Student: Which surface of the target, a META domain-containing protein from Flavobacterium, does this nanobody cover?

Target: MKKVTLSLLTLALVSIGCNTAKKTTATASLEGTKWKLVELNGKPVSQTQMGKDVYLQLDAKDHRISGFSGCNGFGGTYTLKEGSRIELSQLMGTLMACPDLDTETAFLEVLRTVDNYNHNGKTLQLNKARMAPLAKFEAAK

Starting binder: QVQLVESGGGLVQAGGSLRLSCAASGFTIDDAMMAWYRQAPGKEREWVAAINDDGSYTKYADSVKGRFTISRDNAKNTVYLQMNSLKPEDTAVYYCYVVNGKEYWGQGTQVTVSA

This is the structural model for those sequences.
């Protein structure tokens, strides 16, 4: 009876060890990370008809934002200020006609509107003032 | 790494023609939209033309419609801008532009159109 109890304890320790190894968190930095759009104006976002994700990336070397806005590649300037403030300006792109124009138009309008962000190493939110997030992103590989 | 190299610029008289090339390396252009921009002295960079990944769609700024033609040769990994009926107002540095993960610009090629 006492010998069987010891064997059950050993199996429990193995299970705990496996779960602990999976909890290592990779913390994505705000700059340098490719941020995949997952929600826009409170609505979930799926892949575009071109089979590409909408995303943005902030490049610390040249202070440029760039990514894919639904139909087009885009770029612009970003500035980070204290208090989690962000300013996006001079948005440029390839400017092609596209079947996903509604998504692209809404996404670029959000980028022109936002003034602050919040991120936690896995997700990024872009906001205007204290309103609900206008866009939500997840770190991409 | 990703690099764009423009060539084919130069000095030409008004009414003349030039063909610009943008050779890409570090990626294949097969899946990329590409654009031409230009920047005149003292002005902001302005969009000129764009082409989608298979060349089935093109778009032009109003100022160049009917005079400029964008094209691609995916086998040569190169995008072209054929510029006809050139005007002094077309004088600028011309840049090739792509987003492949992040945005990339070429170094530019000078086009000068004399009266």
């Amino acid at each position: 009876m006492k010998k069987v109890t010891l064997s059950l304890l050993t199996l429990a320790l193995v299970s705990i060890g496996c779960n602990t190894a999976k909890k290592t968190t990779a913390t994505a930095s705000l700059e340098g990370t490719k941020w995949k759009l997952v929600e826009l104006n409170g609505k979930p976002v799926s892949q575009t008809q071109m089979g590409k994700d909408v995303y943005l990336q902030l490049d610390a070397k040249d202070h440029r934002i760039s990514g894919f806005s639904g139909c087009n590649g885009f770029g612009g300037t970003y500035t980070l200020k204290e208090g989690s403030r962000i300013e996006l300006s001079q948005l440029m792109g390839t400017l092609m006609a596209c079947p996903d124009l509604d998504t692209e138009t809404a996404f670029l309008e959000v980028l022109r509107t936002v003034d602050n962000y919040n991120h936690n190493g896995k997700t990024l939110q872009l906001n205007k003032a204290r309103m609900a997030p206008l866009a939500k992103f997840e770190a991409a590989k | 790494q990703v690099q764009l190299v423009e060539s084919g610029g130069g000095l030409v008289q008004a009414g003349g023609s030039l063909r610009l090339s943008c050779a890409a390396s570090g990626f294949t252009i097969d899946d990329a939209m590409m654009a031409w921009y230009r920047q005149a002295p003292g002005k902001e960079r302005e969009w000129v033309a764009a082409i989608n990944d298979d060349g089935s769609y093109t778009k032009y700024a109003d100022s160049v419609k009917g005079r400029f033609t964008i094209s691609r040769d995916n086998a040569k990994n190169t995008v072209y801008l054929q510029m006809n009926s050139l005007k002094p107002e077309d004088t600028a540095v011309y840049y090739c532009y792509v987003v492949n993960g992040k945005e990339y610009w070429g170094q530019g090629t000078q086009v000068t159109v004399s009266a």

Tutor: It covers glycine-rich strands and the neighbouring M92 to A97 loop, with the target's charged D59 and R64 alongside. CDR3 lies on the strands, while CDR1, CDR2 and framework aromatics meet the loop. Numbering runs sequentially along each chain, not by an antibody scheme. All structures and binding effects here are computed predictions, not laboratory measurements.

Student: Does E103K hurt binding?

Tutor: Yes, it is predicted to hurt badly. Binder E103, in CDR3, forms a salt bridge with target R64. Lysine would put like charges together, which may explain why the variant has no reliable placement.

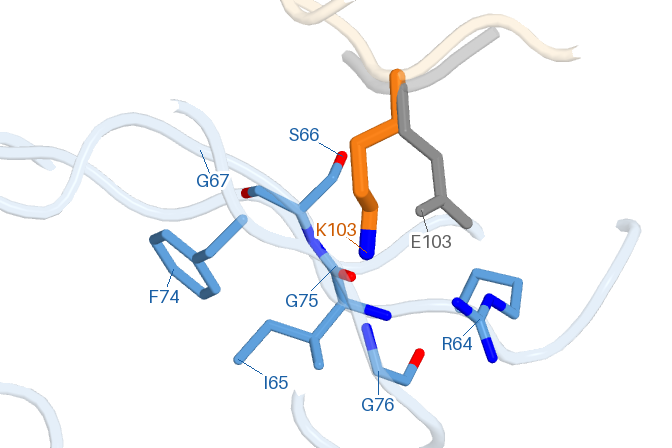
E103K overlaid on the earlier pose near target R64 and S66, with the old side chain gray, the new one orange and target residues blue. Throughout, dashed lines are the polar contacts of just the one model drawn; a bond that most other predictions lack is treated as absent in the text.

Student: How would you sum up V99I+G101F?

Tutor: A steep predicted decline. In CDR3, V99 rests on target G67, G73 and F74, and G101's backbone hydrogen-bonds to target Y55. Larger residues may crowd these strands, but the new pose is uncertain and neither edit is isolated.

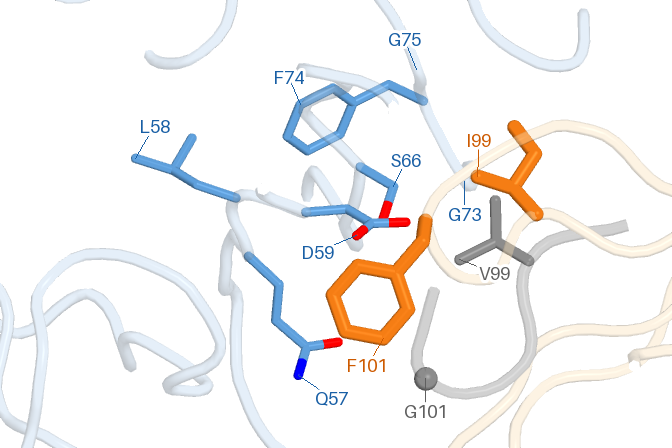
V99I+G101F near target Q57, S66, G73 and F74.

Student: What would you expect K59L+Y97S to do to binding?

Tutor: Probably weaken it. CDR2's K59 only grazes target L95 and M96, whereas CDR3's Y97 lies against target G93 and T94 and hydrogen-bonds to G75's backbone. Losing that ring is a plausible cause, though no dependable pose emerges.

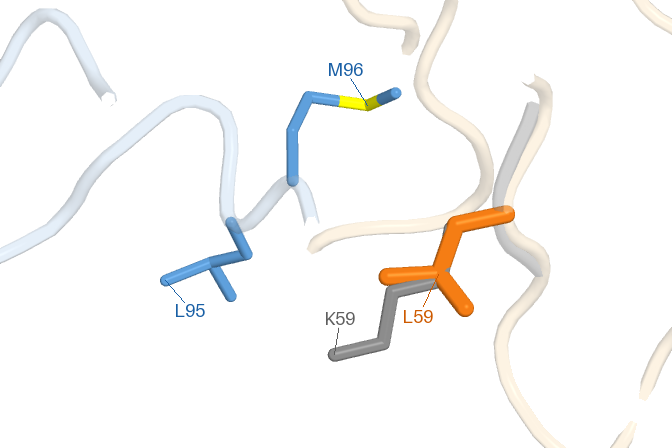
K59L overlaid on the earlier pose beside target L95 and M96.

Student: Does D31N+E103Q make a better binder?

Tutor: No, a far worse one in the prediction, with no trustworthy placement. CDR1's D31 hardly reaches target K52, so I suspect the loss of the binder's charge opposite target R64.

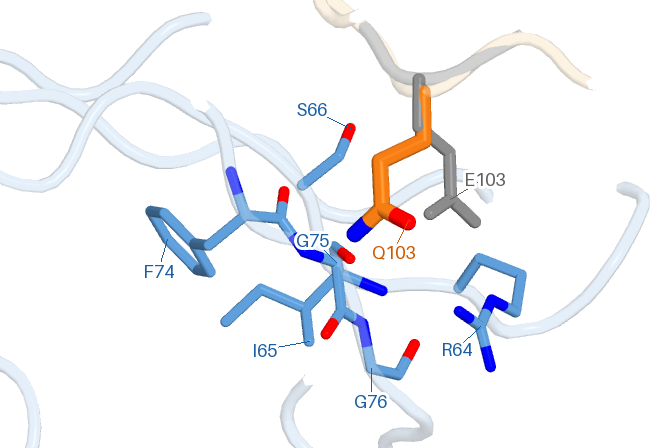
E103Q overlaid on the earlier pose near target R64, S66 and G75.

Student: Is binding diminished in the D31N+V99S variant?

Tutor: Yes, predicted binding is greatly diminished, and the pose is doubtful. A small, polar serine could forfeit valine's fit against target G67, G73 and F74, although D31N may contribute.

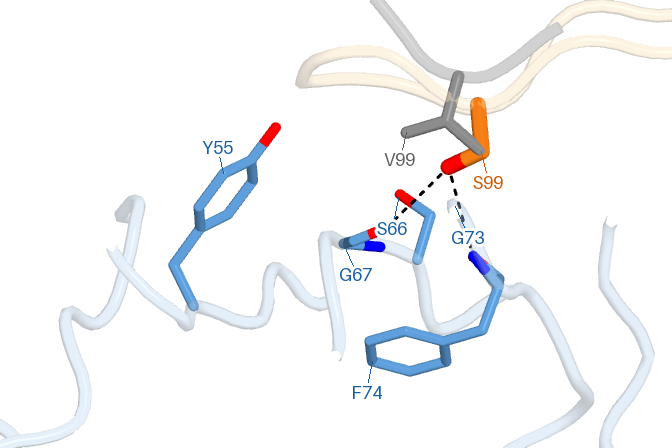
V99S near target G67, G73 and F74.

Student: Say we put N52S into the binder. Gain, loss, or no real change?

Tutor: No real change is predicted. Asparagine and serine at this CDR2 position both just brush target M96. The starting design remains the running best.

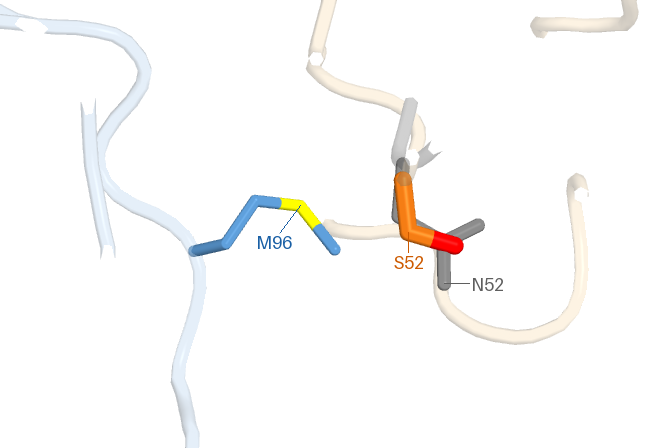
N52S beside target M96.

Student: Does Y57T+E103Q hurt binding?

Tutor: Yes, severely, as modelled. CDR2's Y57 has only marginal contact with target M96, while glutamine again removes the charge facing target R64. That shared edit is suspect, but the new contacts are unresolved.

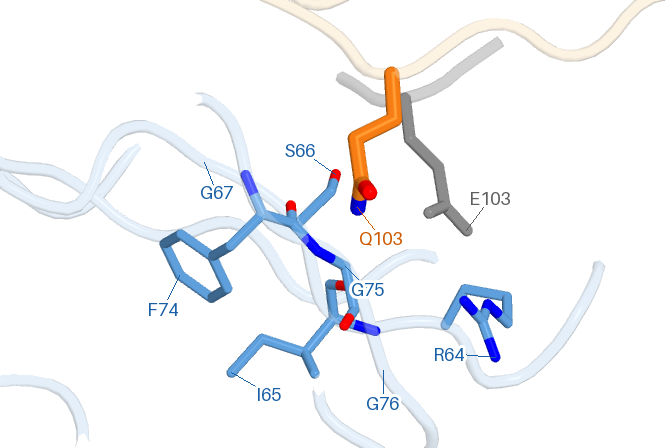
E103Q overlaid on the earlier pose near target R64, S66 and G67.

Student: And G101E+E103S, in brief?

Tutor: A predicted decline, with no clear pose. The binder loses a flexible glycine beside target Y55 and its acid opposite target R64. A new acid two positions away apparently cannot make up for that.

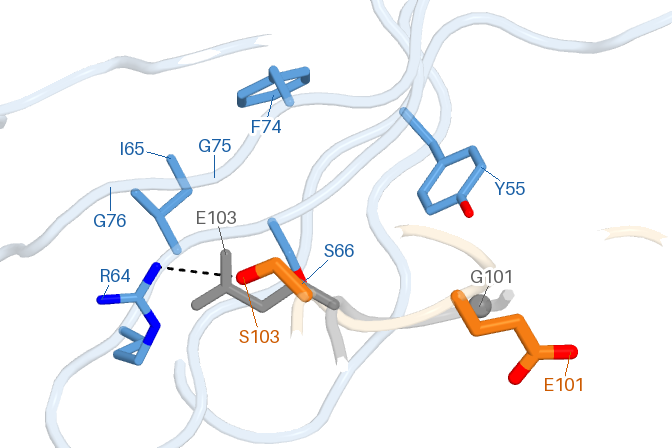
G101E+E103S near target Y55, R64 and S66.

Student: What should N52Y do to binding strength, if anything?

Tutor: Probably weaken it. The binder can no longer be placed reliably. Since serine is tolerated here, tyrosine may be too bulky beside target M96.

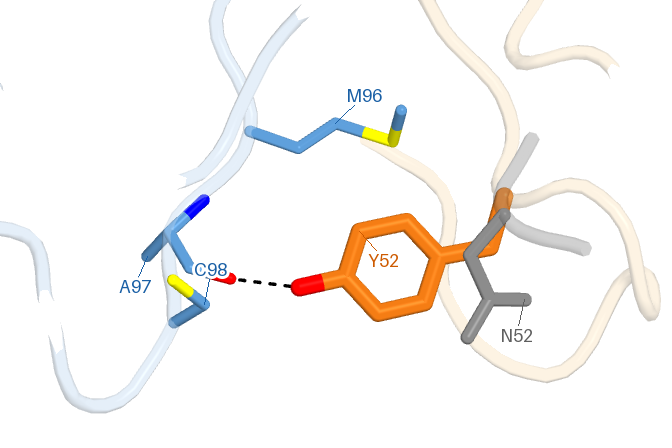
N52Y near target M96, A97 and C98.

Student: Does M33Q+Y97F make this a better binder?

Tutor: Yes, it is predicted to, and it becomes the running best. In CDR1, glutamine gives up methionine's packing with target M50 and C71, but stays against T94 and M96 and hydrogen-bonds to T94. Binder F97 trades the bond to target G75 for contact with F74. Elsewhere, binder E103 now also leans on target R64, and binder V99 leaves target G67. Either edit, or both, could be responsible.

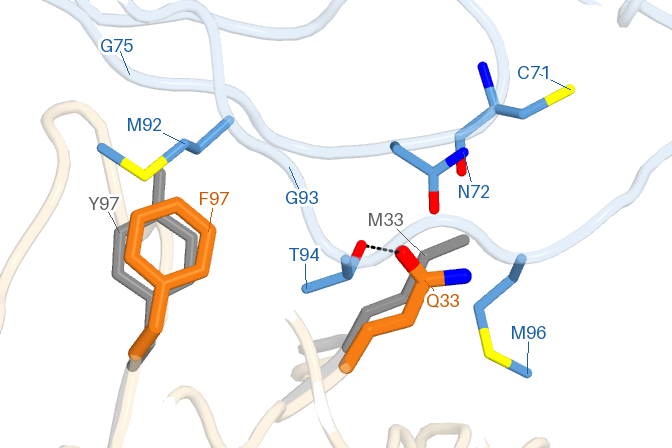
M33Q+Y97F near target C71, G75, T94 and M96.

Student: Is binding diminished when A50T is added?

Tutor: No, predicted binding is enhanced, and the edit is carried forward. This CDR2 alanine touches target M96; threonine keeps that contact, adds packing against T94 and hydrogen-bonds to its backbone. Binder W47 loses its own bond to that backbone, so the benefit may come from the snugger fit.

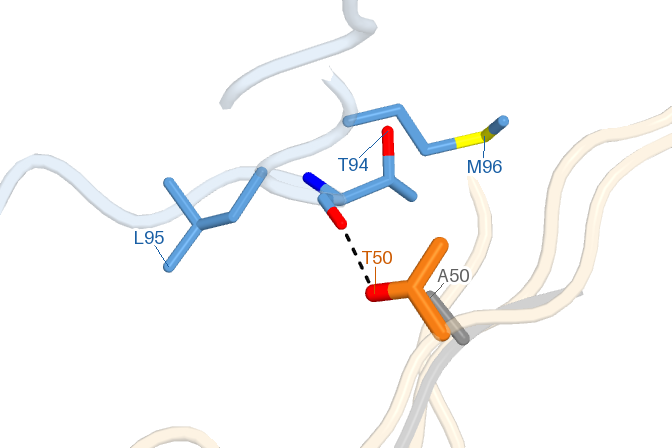
A50T beside target T94, L95 and M96.

Student: Suppose we add A35Y+T50K. Gain, loss, or neither?

Tutor: A large predicted loss, without a credible pose. CDR1's A35 and CDR2's T50 both sit against target T94, where there is probably too little room for such large replacements.

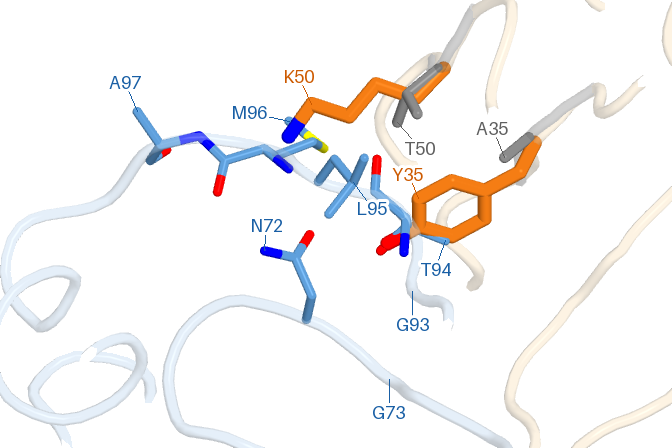
A35Y+T50K overlaid on the earlier pose near target G93, T94 and M96.

Student: Does Q33M+E103S hurt binding?

Tutor: Yes, the prediction is much worse and the placement uncertain. In the running best, Q33 hydrogen-bonds to target C71's backbone, and binder E103 pairs with target R64. The replacements would presumably sacrifice both interactions.

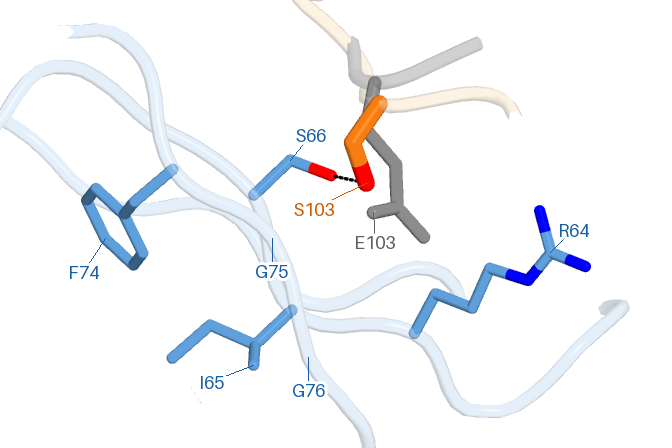
E103S near target R64, S66 and G75.

Student: What is the short verdict on Q33L?

Tutor: A decline in predicted binding. Leucine still contacts target T94 and M96 and adds N72, but cannot hydrogen-bond to C71's backbone. This spot seems to reward a polar tip over packing alone.

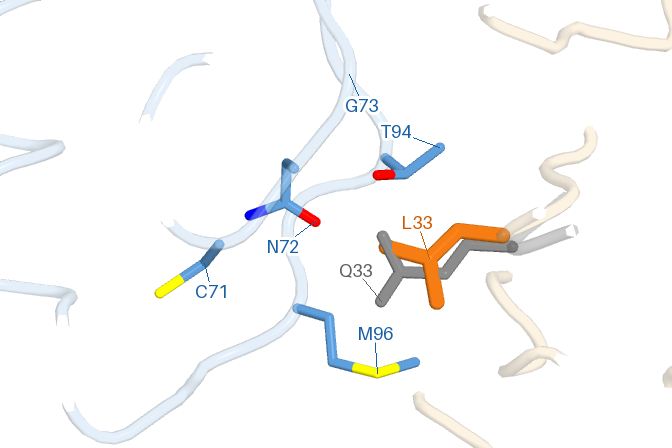
Q33L near target C71, N72, T94 and M96.

Student: What would you expect from K102H?

Tutor: Probably weaker binding. CDR3's K102 forms salt bridges with target D59 and D62, whereas histidine touches and hydrogen-bonds to D59 alone. Shorter and mostly neutral, it likely suits this acidic patch less well.

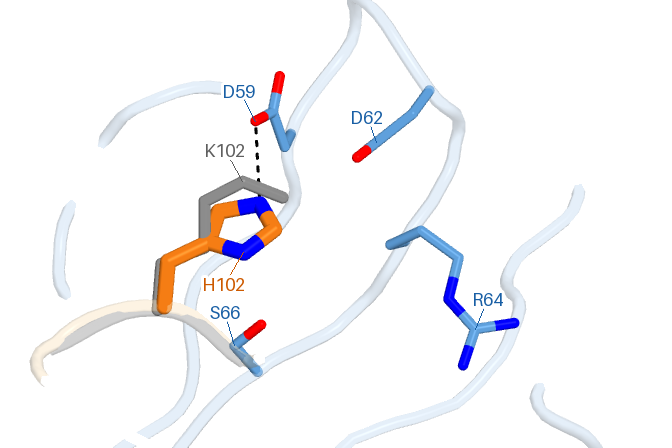
K102H near target D59, D62 and R64.

Student: Does M34S+E103D make a better binder?

Tutor: Yes, a far better one by prediction, and the new running best. The shorter acid keeps the salt bridge to target R64 but drops the backbone bond to S66. CDR1's residue 34 scarcely meets target T94 either way. Binder Q33 gains contact with target N72 and a bond to G73's backbone, and binder Y57 bonds to target A97's backbone. Meanwhile, binder F97, V99 and G101 lose interactions with target M92, F74 and Y55, respectively. The binder may be settling differently, but these exchanges neither clearly explain so large a gain nor separate the edits.

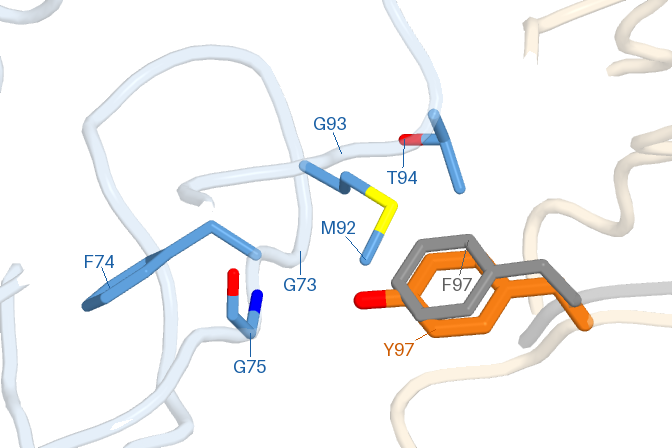
F97Y near target F74, G75, M92 and T94.

Student: That question skips a variant that comes just before it, made on the earlier running best with M34 and E103. Is binding diminished there by N52S+F97Y?

Tutor: Yes, predicted binding is diminished, so neither edit carries into the M34S+E103D design. Binder residue 52 touches target M96 either way. Tyrosine regains the bond to target G75's backbone but loses contact with F74 and M92, and binder E103 loses its packing against target R64. N52S is neutral in the starting design, which points tentatively to the added hydroxyl on the ring.

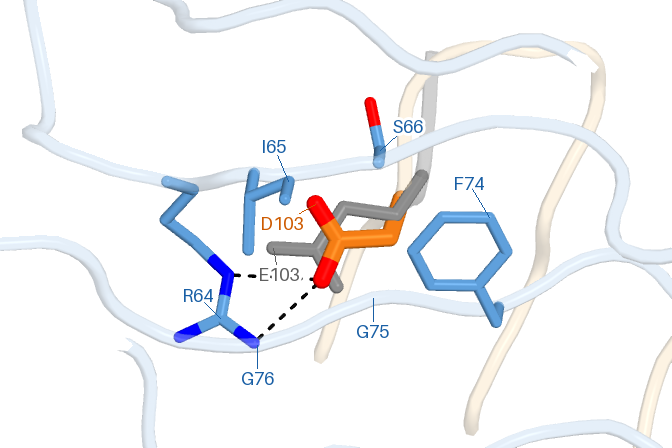
E103D near target R64, S66 and G75.

Student: Now say we add T50Y to the M34S+E103D running best. Gain, loss, or no real change?

Tutor: A large predicted loss. Tyrosine still touches target T94 and M96 but lacks threonine's bond to T94's backbone. Binder Q33 also loses its bond to target T94, and binder Q33 and N52 come away from target M96, suggesting that the ring pushes its neighbours off the loop.

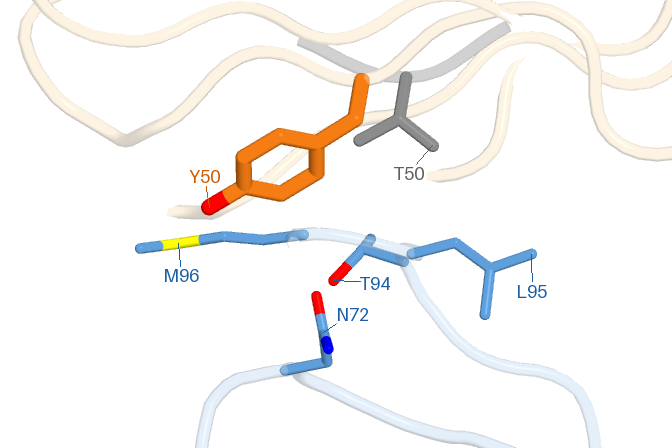
T50Y near target N72, T94 and M96.

Student: Which design is best overall?

Tutor: The one carrying M33Q+M34S+A50T+Y97F+E103D, which has a confidently modelled interface and is predicted to bind far better than the start.

Final binder: QVQLVESGGGLVQAGGSLRLSCAASGFTIDDAQSAWYRQAPGKEREWVATINDDGSYTKYADSVKGRFTISRDNAKNTVYLQMNSLKPEDTAVYYCFVVNGKDYWGQGTQVTVSA

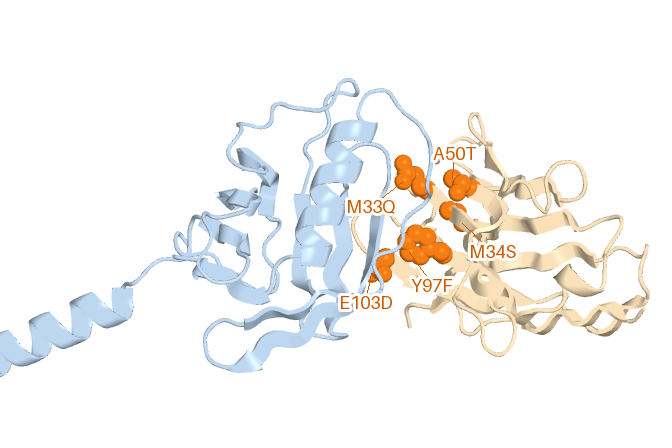
The final complex, with the target pale blue, the binder pale orange and side chains that differ from the start as orange spheres.

Student: So what does this target want from a binder?

Tutor: The predictions favor matched charges: lysine at binder 102 facing target D59 and D62, and an acid at binder 103 facing target R64, best as aspartate together with binder S34. They favor glutamine at binder 33 and threonine at 50, which combine packing with hydrogen bonds to the target's backbone. Binder F97, V99 and G101 fit against the strands, while framework Y37, W47 and W105, never varied here, cover target M92 and L95. Avoid removing those charges, putting leucine at binder 33, or adding bulk at 50 and 52; paired edits suggest similar caution about bulk at 35, 99 and 101.